The target is an ESX-1 secretion-associated protein from Mycobacteriales, possibly a single domain of it. Its site combines a strand with neighbouring helices and loops. All structures and binding effects described here are computational predictions, not measurements.

Target sequence: MTSPKDQTPQQQDRYEIFNRNRTIGVSTVPGGAVNGVFLHESVRQMNERNLTREILSVASVASMRGRLGVRERMEAAAAANGTTVPASAFEVLPDAPTAEQYEQYKRETLRY

Starting minibinder, 77 residues: MRRRRLARVLQRALFELALNSGEAGGFRLSIEDRNGTIFSRTVDFSKHMESAASGPSESPAEEKLDDMLDEILDLLR

Predicted starting complex, target first:
């Protein structure tokens, strides 16, 4: 939503990313800002370094997913109007990855 | 993991995430045990900077996270 609040109802798109056993989750909005964090109590059983790394890794992937979400929304809006997004529009958006860049980053970072 | 170590991990990790929360009012932290949600609270840094004026209020959002962490650790025993 680059302009008025009317294009997106009260509910925004959200992107949820979890670690493998789903004990840590992070949600973000388009653009990558953190909207929510989820922890299962069992995380207290993890060693300190692994818990820190997993929280930050899940958050990093969720943030990148949110930046991809902005690209997706722009491309969808243009397609709905029968147009394409000019490349210069992505120069105004900070680090909007492609879907391929996101998937590679997710695989490397979460190591499913 | 012992309480002190868990507090340290959460303080650092949640502080990093708080730096990446937008101006949309912060983020919601939810914690579950096997029976369901035991903690769910919105962390809002714009209000936390101003509302943290009591006692240790000179600190930024980091100190507000410390107070929340104490509540969480009490819930986890």
């Amino acid at each position: 939503m680059t302009s008025p609040k009317d294009q997106t109802p009260q509910q925004q798109d959200r992107y949820e990313i979890f670690n493998r056993n789903r004990t840590i989750g992070v949600s973000t909005v388009p653009g990558g800002a953190v909207n929510g964090v989820f922890l299962h109590e069992s995380v207290r059983q993890m060693n300190e370094r692994n818990l820190t790394r997993e929280i930050l890794s899940v958050a990093s992937v969720a943030s990148m997913r949110g930046r991809l979400g902005v690209r997706e929304r722009m491309e969808a809006a243009a397609a709905a109007n029968g147009t394409t997004v000019p490349a210069s529009a992505f120069e105004v958006l900070p680090d909007a990855p492609t879907a391929e860049q996101y998937e590679q980053y997710k695989r490397e970072t979460l190591r499913y | 993991m012992r309480r002190r170590r868990l507090a340290r991990v959460l303080q650092r990790a949640l502080f990093e995430l708080a730096l990446n929360s937008g101006e949309a009012g912060g983020f919601r932290l939810s914690i579950e045990d096997r029976n369901g949600t035991i903690f769910s609270r919105t962390v809002d840094f714009s209000k936390h900077m101003e509302s943290a004026a009591s006692g240790p209020s000179e600190s930024p959002a980091e100190e507000k996270l410390d107070d929340m962490l104490d509540e969480i650790l009490d819930l986890l025993r």

The binder's first strand pairs with the target strand, Asn35 to His40, through backbone hydrogen bonds. Its first helix lies against the target's Glu48, Leu51, Ile55 and Ala59, with binder Met1 and Leu6 next to target Arg44. Each step makes swaps in the parent, the best design so far, and is ranked against it.

## Step 1

With S21N, L29F and S30E, the design ranks about level with the parent, which stays. Binder Asn21 hydrogen-bonds to the backbone of target Val34, but binder Asn20 loses its own bond there. On the strand, Phe29 covers target Val37 and Leu39 as leucine did, and Glu30 keeps serine's backbone pairing.

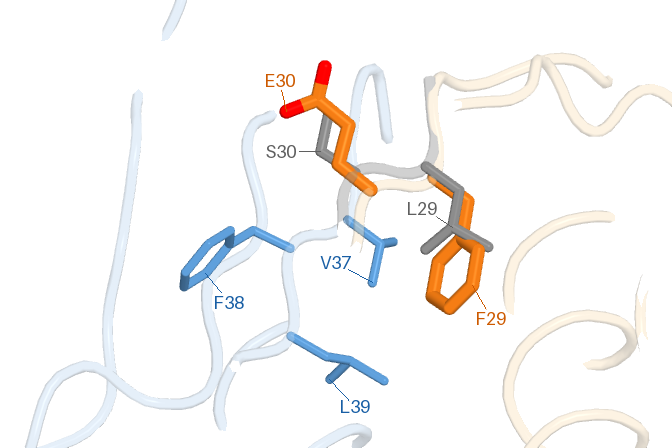
S30E and L29F beside target Val37, Phe38 and Leu39, with old side chains gray, new ones orange and target residues blue. Throughout, dashed lines are the polar contacts of just the one model drawn; a bond that most other predictions lack is treated as absent in the text.

## Step 2

V9H, L29W and E32L rank far lower and are dropped. The variant has no reliable docked position. In the parent, Val9 rests on target Glu48 and Leu51, Leu29 on Val37 and Leu39, and Glu32 on Phe38. Polar histidine or bulky tryptophan may fit these snug spots poorly, but no single swap can be blamed.

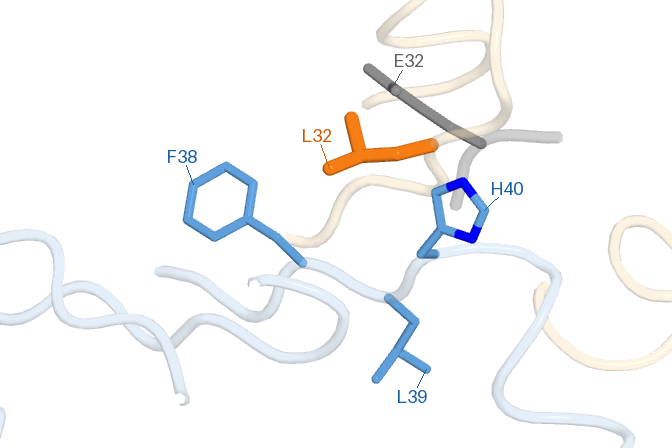
E32L near target Phe38, Leu39 and His40.

## Step 3

The swaps V9L, N20Q and S30F rank lower, so the parent stands. Phe30 adds packing against target Phe38. However, Leu9 misses the target's Leu51, which valine reached, and Gln20 lacks asparagine's backbone bond to target Val34. Binder Met1 also loses its backbone bond to target Arg44.

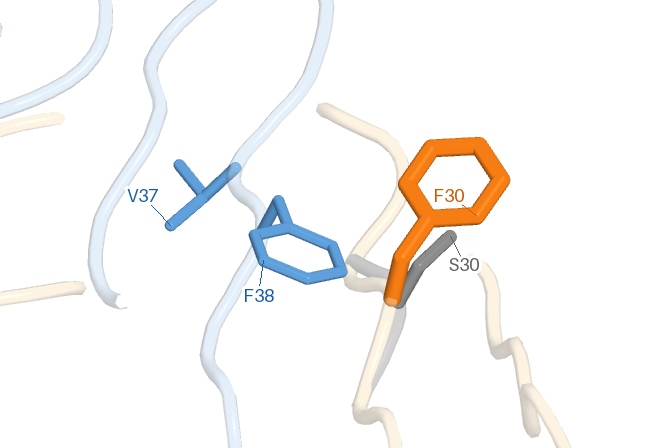
S30F with target Val37 and Phe38.

## Step 4

R5N, V9L and L10M together rank lower and are not kept. Asn5, like arginine before it, only grazes target Glu48. Leu9 gains a backbone bond to target Thr52 but gives up Leu51, which Met10 now touches. Binder Met1 again loses its hold on target Arg44, Met46 and Glu48. Both V9L variants share that loss, suggesting that the longer side chain displaces the start of the helix.

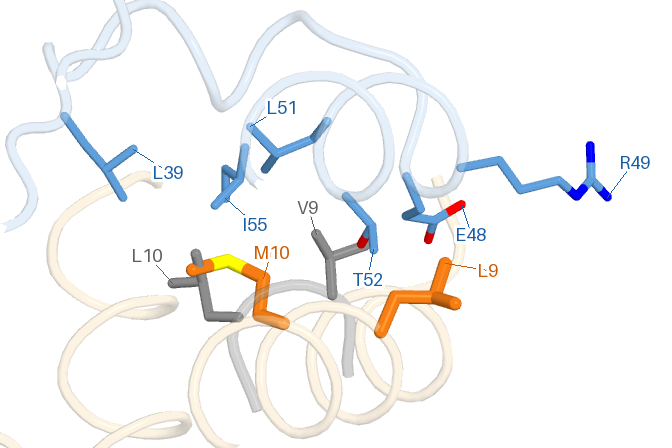
V9L and L10M among target Leu39, Glu48, Leu51, Thr52 and Ile55.

## Step 5

Combining L6F, L29F and S30E gives a design that ranks higher and becomes the parent. Leu6 touched only target Arg44, whereas Phe6 also reaches Val43 and Leu51. Positions 29 and 30 keep their contacts. Those two swaps brought no gain alongside S21N in step 1, so the likeliest contributor is the phenyl ring at 6 filling a largely hydrophobic recess.

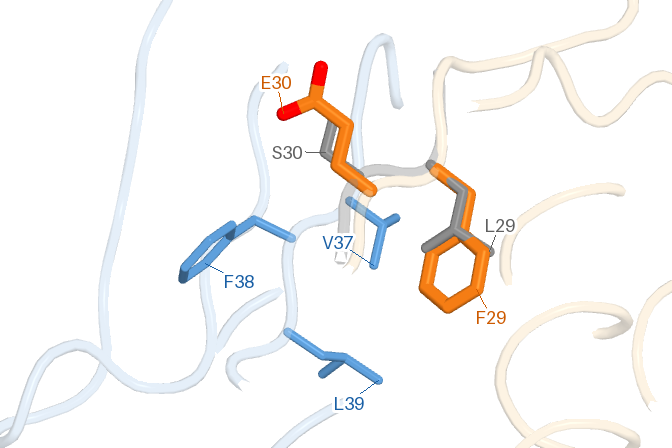
S30E and L29F against target Val37, Phe38 and Leu39.

## Step 6

A variant carrying M1F, F27R and L76M ranks far lower and is discarded. Its placement on the target is uncertain. The parent's Met1 nestles among target Met46, Asn47, Glu48 and Leu51, Phe27 covers Val34, Asn35 and Val37, and Leu76 touches Arg44. A rigid ring replacing flexible methionine, or a charge over the valines, could each be disruptive.

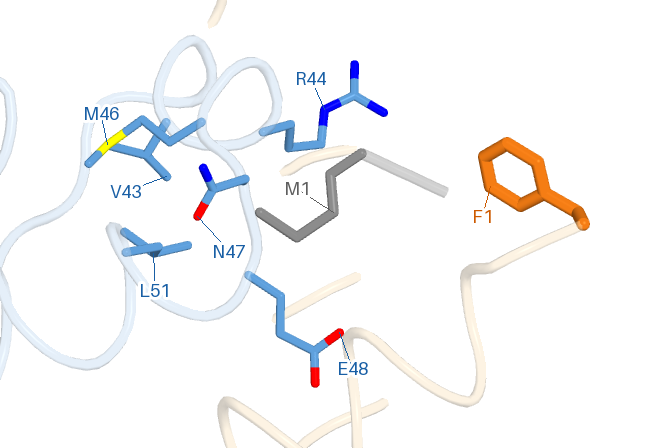
M1F, with the variant laid onto the parent's pose, near target Arg44, Met46, Glu48 and Leu51.

## Step 7

F6Y, E32V and R34S rank far lower, leaving the parent in place. Tyr6 hydrogen-bonds to the backbone of target Val43 but no longer packs on Val43 or Arg44, and binder Met1 loses its backbone bond to Arg44. The added hydroxyl may force the ring to shift. Val32 keeps the strand pairing while moving from target Phe38 to His40, and binder position 34 remains peripheral.

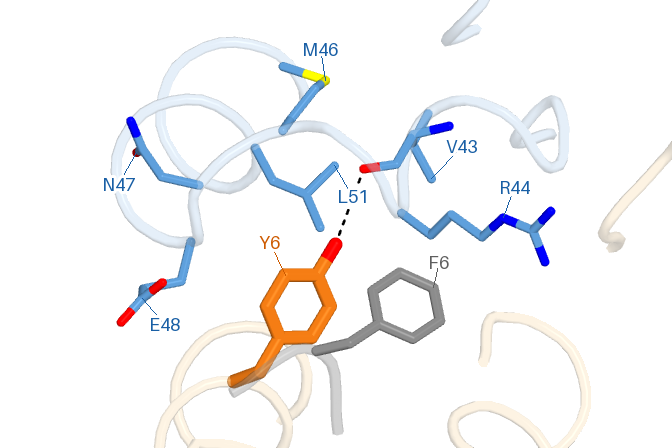
F6Y among target Val43, Arg44, Glu48 and Leu51.

## Step 8

After M1H, E32W and L76A, the design ranks far lower and is set aside. His1 makes no lasting contact, giving up all of methionine's packing and its bond to target Arg44, a plausible cause of the drop. Trp32 stays paired with the target strand but trades Phe38 for Leu39 and His40. Ala76 still touches target Arg44.

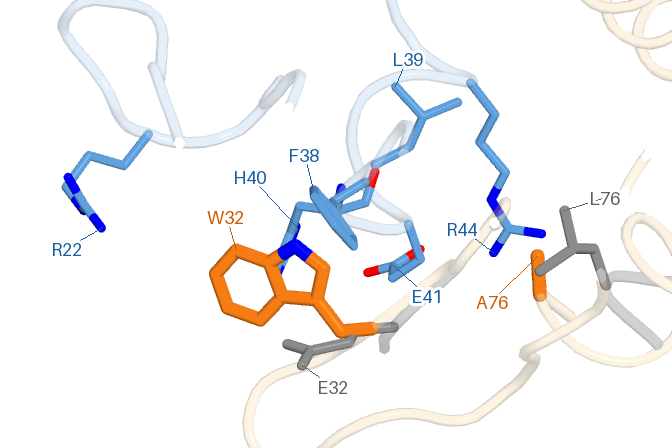
E32W and L76A near target Phe38, Leu39, His40, Glu41 and Arg44.

## Step 9

The pair A18L and F29L ranks higher, and both swaps carry forward. Leu18, like alanine, has no stable target contact. The restored Leu29 touches target Val37 but not Leu39, which binder Leu10 picks up. Binder Ser21 and Phe27 gain packing on target Val34 and Gly36, respectively. The helix and strand may be settling differently, though the swapped residues' own contacts do not explain the gain.

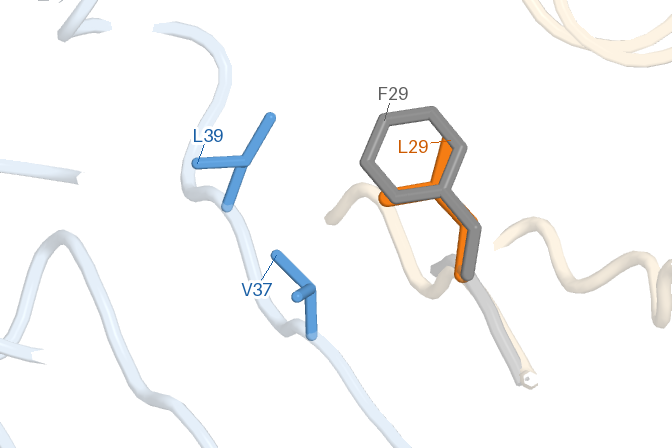
F29L beside target Val37 and Leu39.

## Step 10

V9T and S21N leave the rank essentially unchanged and are not adopted. Threonine is branched like valine and similar in size, and it keeps the packing on target Glu48 and Leu51. Asn21 adds contact with target Ala33 and a bond to the Val34 backbone, while binder Leu14 and Phe27 lose contacts with the target strand.

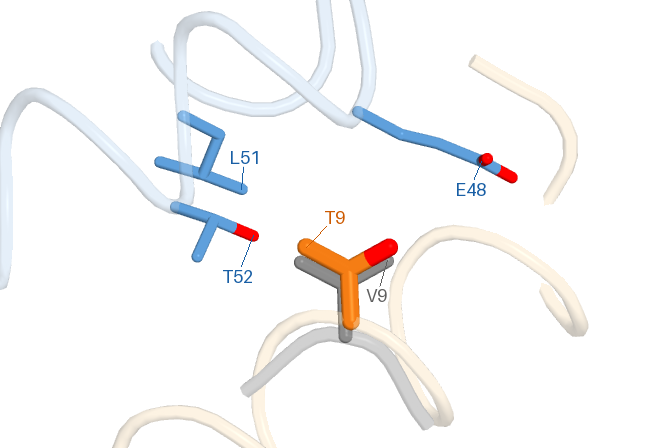
V9T against target Glu48, Leu51 and Thr52.

## Step 11

With R3E and L17A the design ranks far lower, and the parent is retained. Glu3 forms a salt bridge with target Arg44, which Arg3 hardly reached. Ala17 is too short to keep leucine's packing on target Leu56 and Ala59. Further off, binder Ser21, Glu32 and Arg34 lose contacts too. The new salt bridge does not secure a better rank, and the two swaps' effects cannot be separated here.

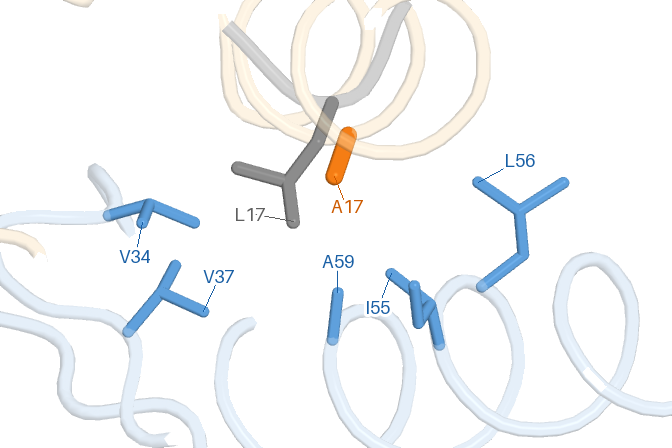
L17A facing target Val34, Leu56 and Ala59.

## Step 12

E30V and R34L rank lower and go no further. Val30 preserves glutamate's backbone pairing and its contact with target Phe38. Binder Leu34 loses arginine's packing and backbone bond at target Glu41, and binder Glu32 slips off His40. This end of the strand appears to loosen, though either swap could be responsible.

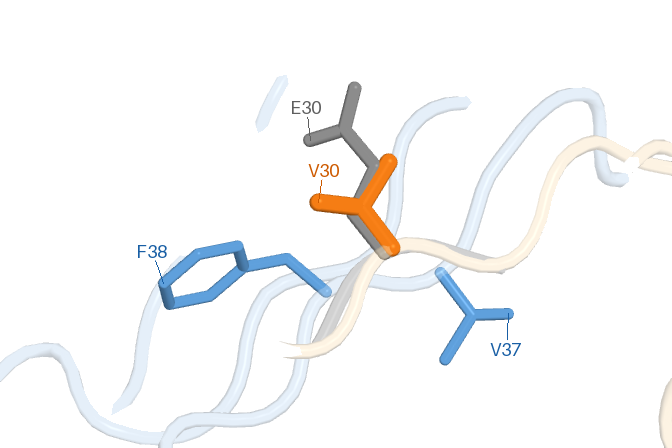
E30V with target Val37 and Phe38.

## Step 13

The variant with L14Y and R28G ranks far lower and is dropped. No dependable binding mode emerges. In the parent, binder Leu14 packs on target Val37, and Arg28 pairs with the backbone of target Asn35 and Val37. Glycine removes a positive charge near the target's Arg14, but it is a poor strand former, and tyrosine may crowd Val37.

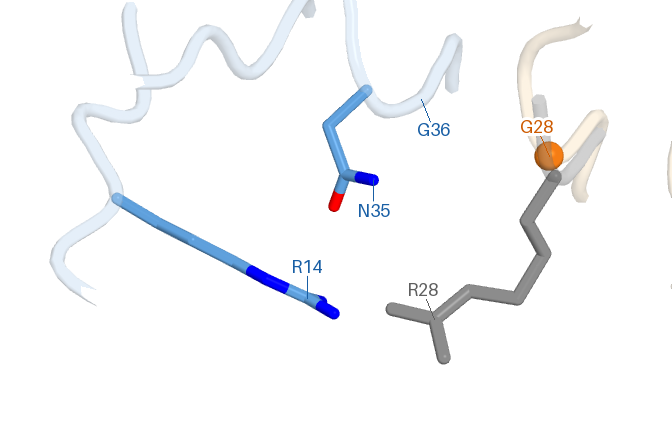
R28G near target Arg14, Asn35 and Gly36.

## Step 14

R5T, S21N and L76M rank on a par with the parent, which remains. Thr5 still touches target Glu48 but cannot form arginine's salt bridge. Asn21 again bonds to the target's Val34 backbone, and Met76 reaches target Glu41 and Arg44, where leucine made little contact. Some packing along the target strand is lost, so gains and losses may cancel.

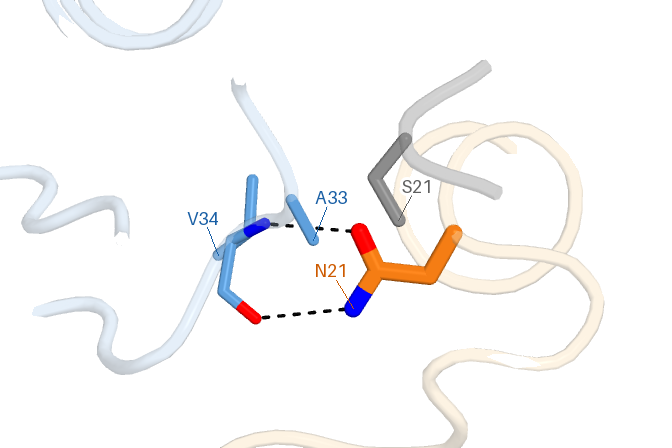
S21N next to target Ala33 and Val34.

## Step 15

Together, L17A, R34L and E50S rank higher and form the new parent. Ala17 again gives up packing on target Leu56 and Ala59, but now binder Leu18 reaches target Val34 and binder Ala24 reaches Asn35. Binder Leu34 keeps the contacts with target Glu41 this time. Position 50, in the binder's second helix, stays clear of the target.

L17A and R34L each appeared in a lower-ranked variant, so their effects seem to depend on the accompanying swaps. That casts suspicion on R3E in step 11 and E30V in step 12, without proving either harmful.

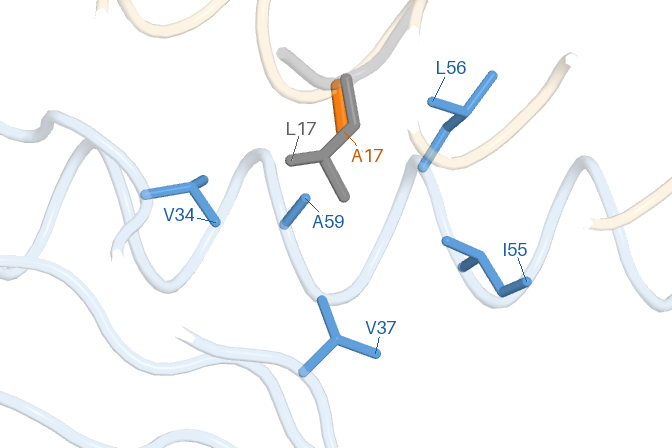
L17A opposite target Val34, Ile55, Leu56 and Ala59.

## Step 16

N20R, S21N and G55P make no real difference to the rank and are left out. Arg20 only brushes target Leu56, and the binder's loop position 55 stays away from the interface. Asn21 bonds to target Ser63 in place of serine's bond to Val34, whose backbone now pairs with binder Gly22 and Ala24. The contacts are rearranged with no evident benefit.

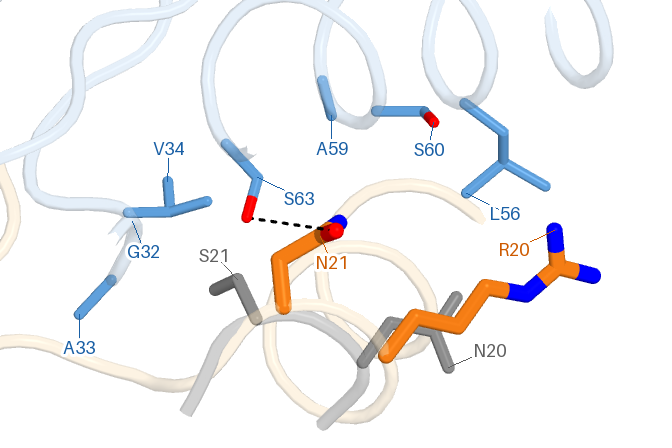
S21N and N20R near target Ala33, Val34, Leu56 and Ser63.

## The resulting design

The best design comes from step 15. It carries L6F, L17A, A18L, S30E, R34L and E50S, with position 29 back at leucine. It ranks far higher than the start, and its interface is predicted with confidence.

Final sequence: MRRRRFARVLQRALFEALLNSGEAGGFRLEIEDLNGTIFSRTVDFSKHMSSAASGPSESPAEEKLDDMLDEILDLLR

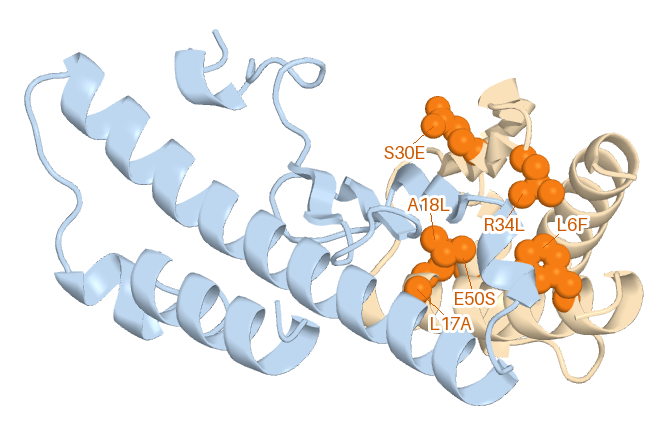
The final complex, with the target pale blue, the binder pale orange and side chains that differ from the start as orange spheres.

## What this target wants

The predictions favor a binder strand whose positions 28, 30 and 32 pair with the target backbone from Asn35 to Glu41. Hydrophobic side chains cover the adjoining surface: binder Leu10 on target Leu39, Leu14 and Leu29 on Val37, Leu18 on Val34, and Phe27 across both valines. Glutamates at 30 and 32 are enough to pack against target Phe38.

Around target Val43, Arg44, Glu48 and Leu51, the predictions favor flexible methionine at binder position 1, phenylalanine at 6 and a small branched residue at 9, either valine or threonine. Position 17 can be small in the right context.

Swaps to avoid, with the caveat that each was tested alongside others, include rings at 1, tyrosine at 6 or 14, larger residues at 9, arginine at 27, glycine at 28 and tryptophan at 29. Added polar contacts, such as those from Glu3 or Asn21, come with no gain in predicted binding. The predictions favor keeping the strand pairing and hydrophobic packing intact.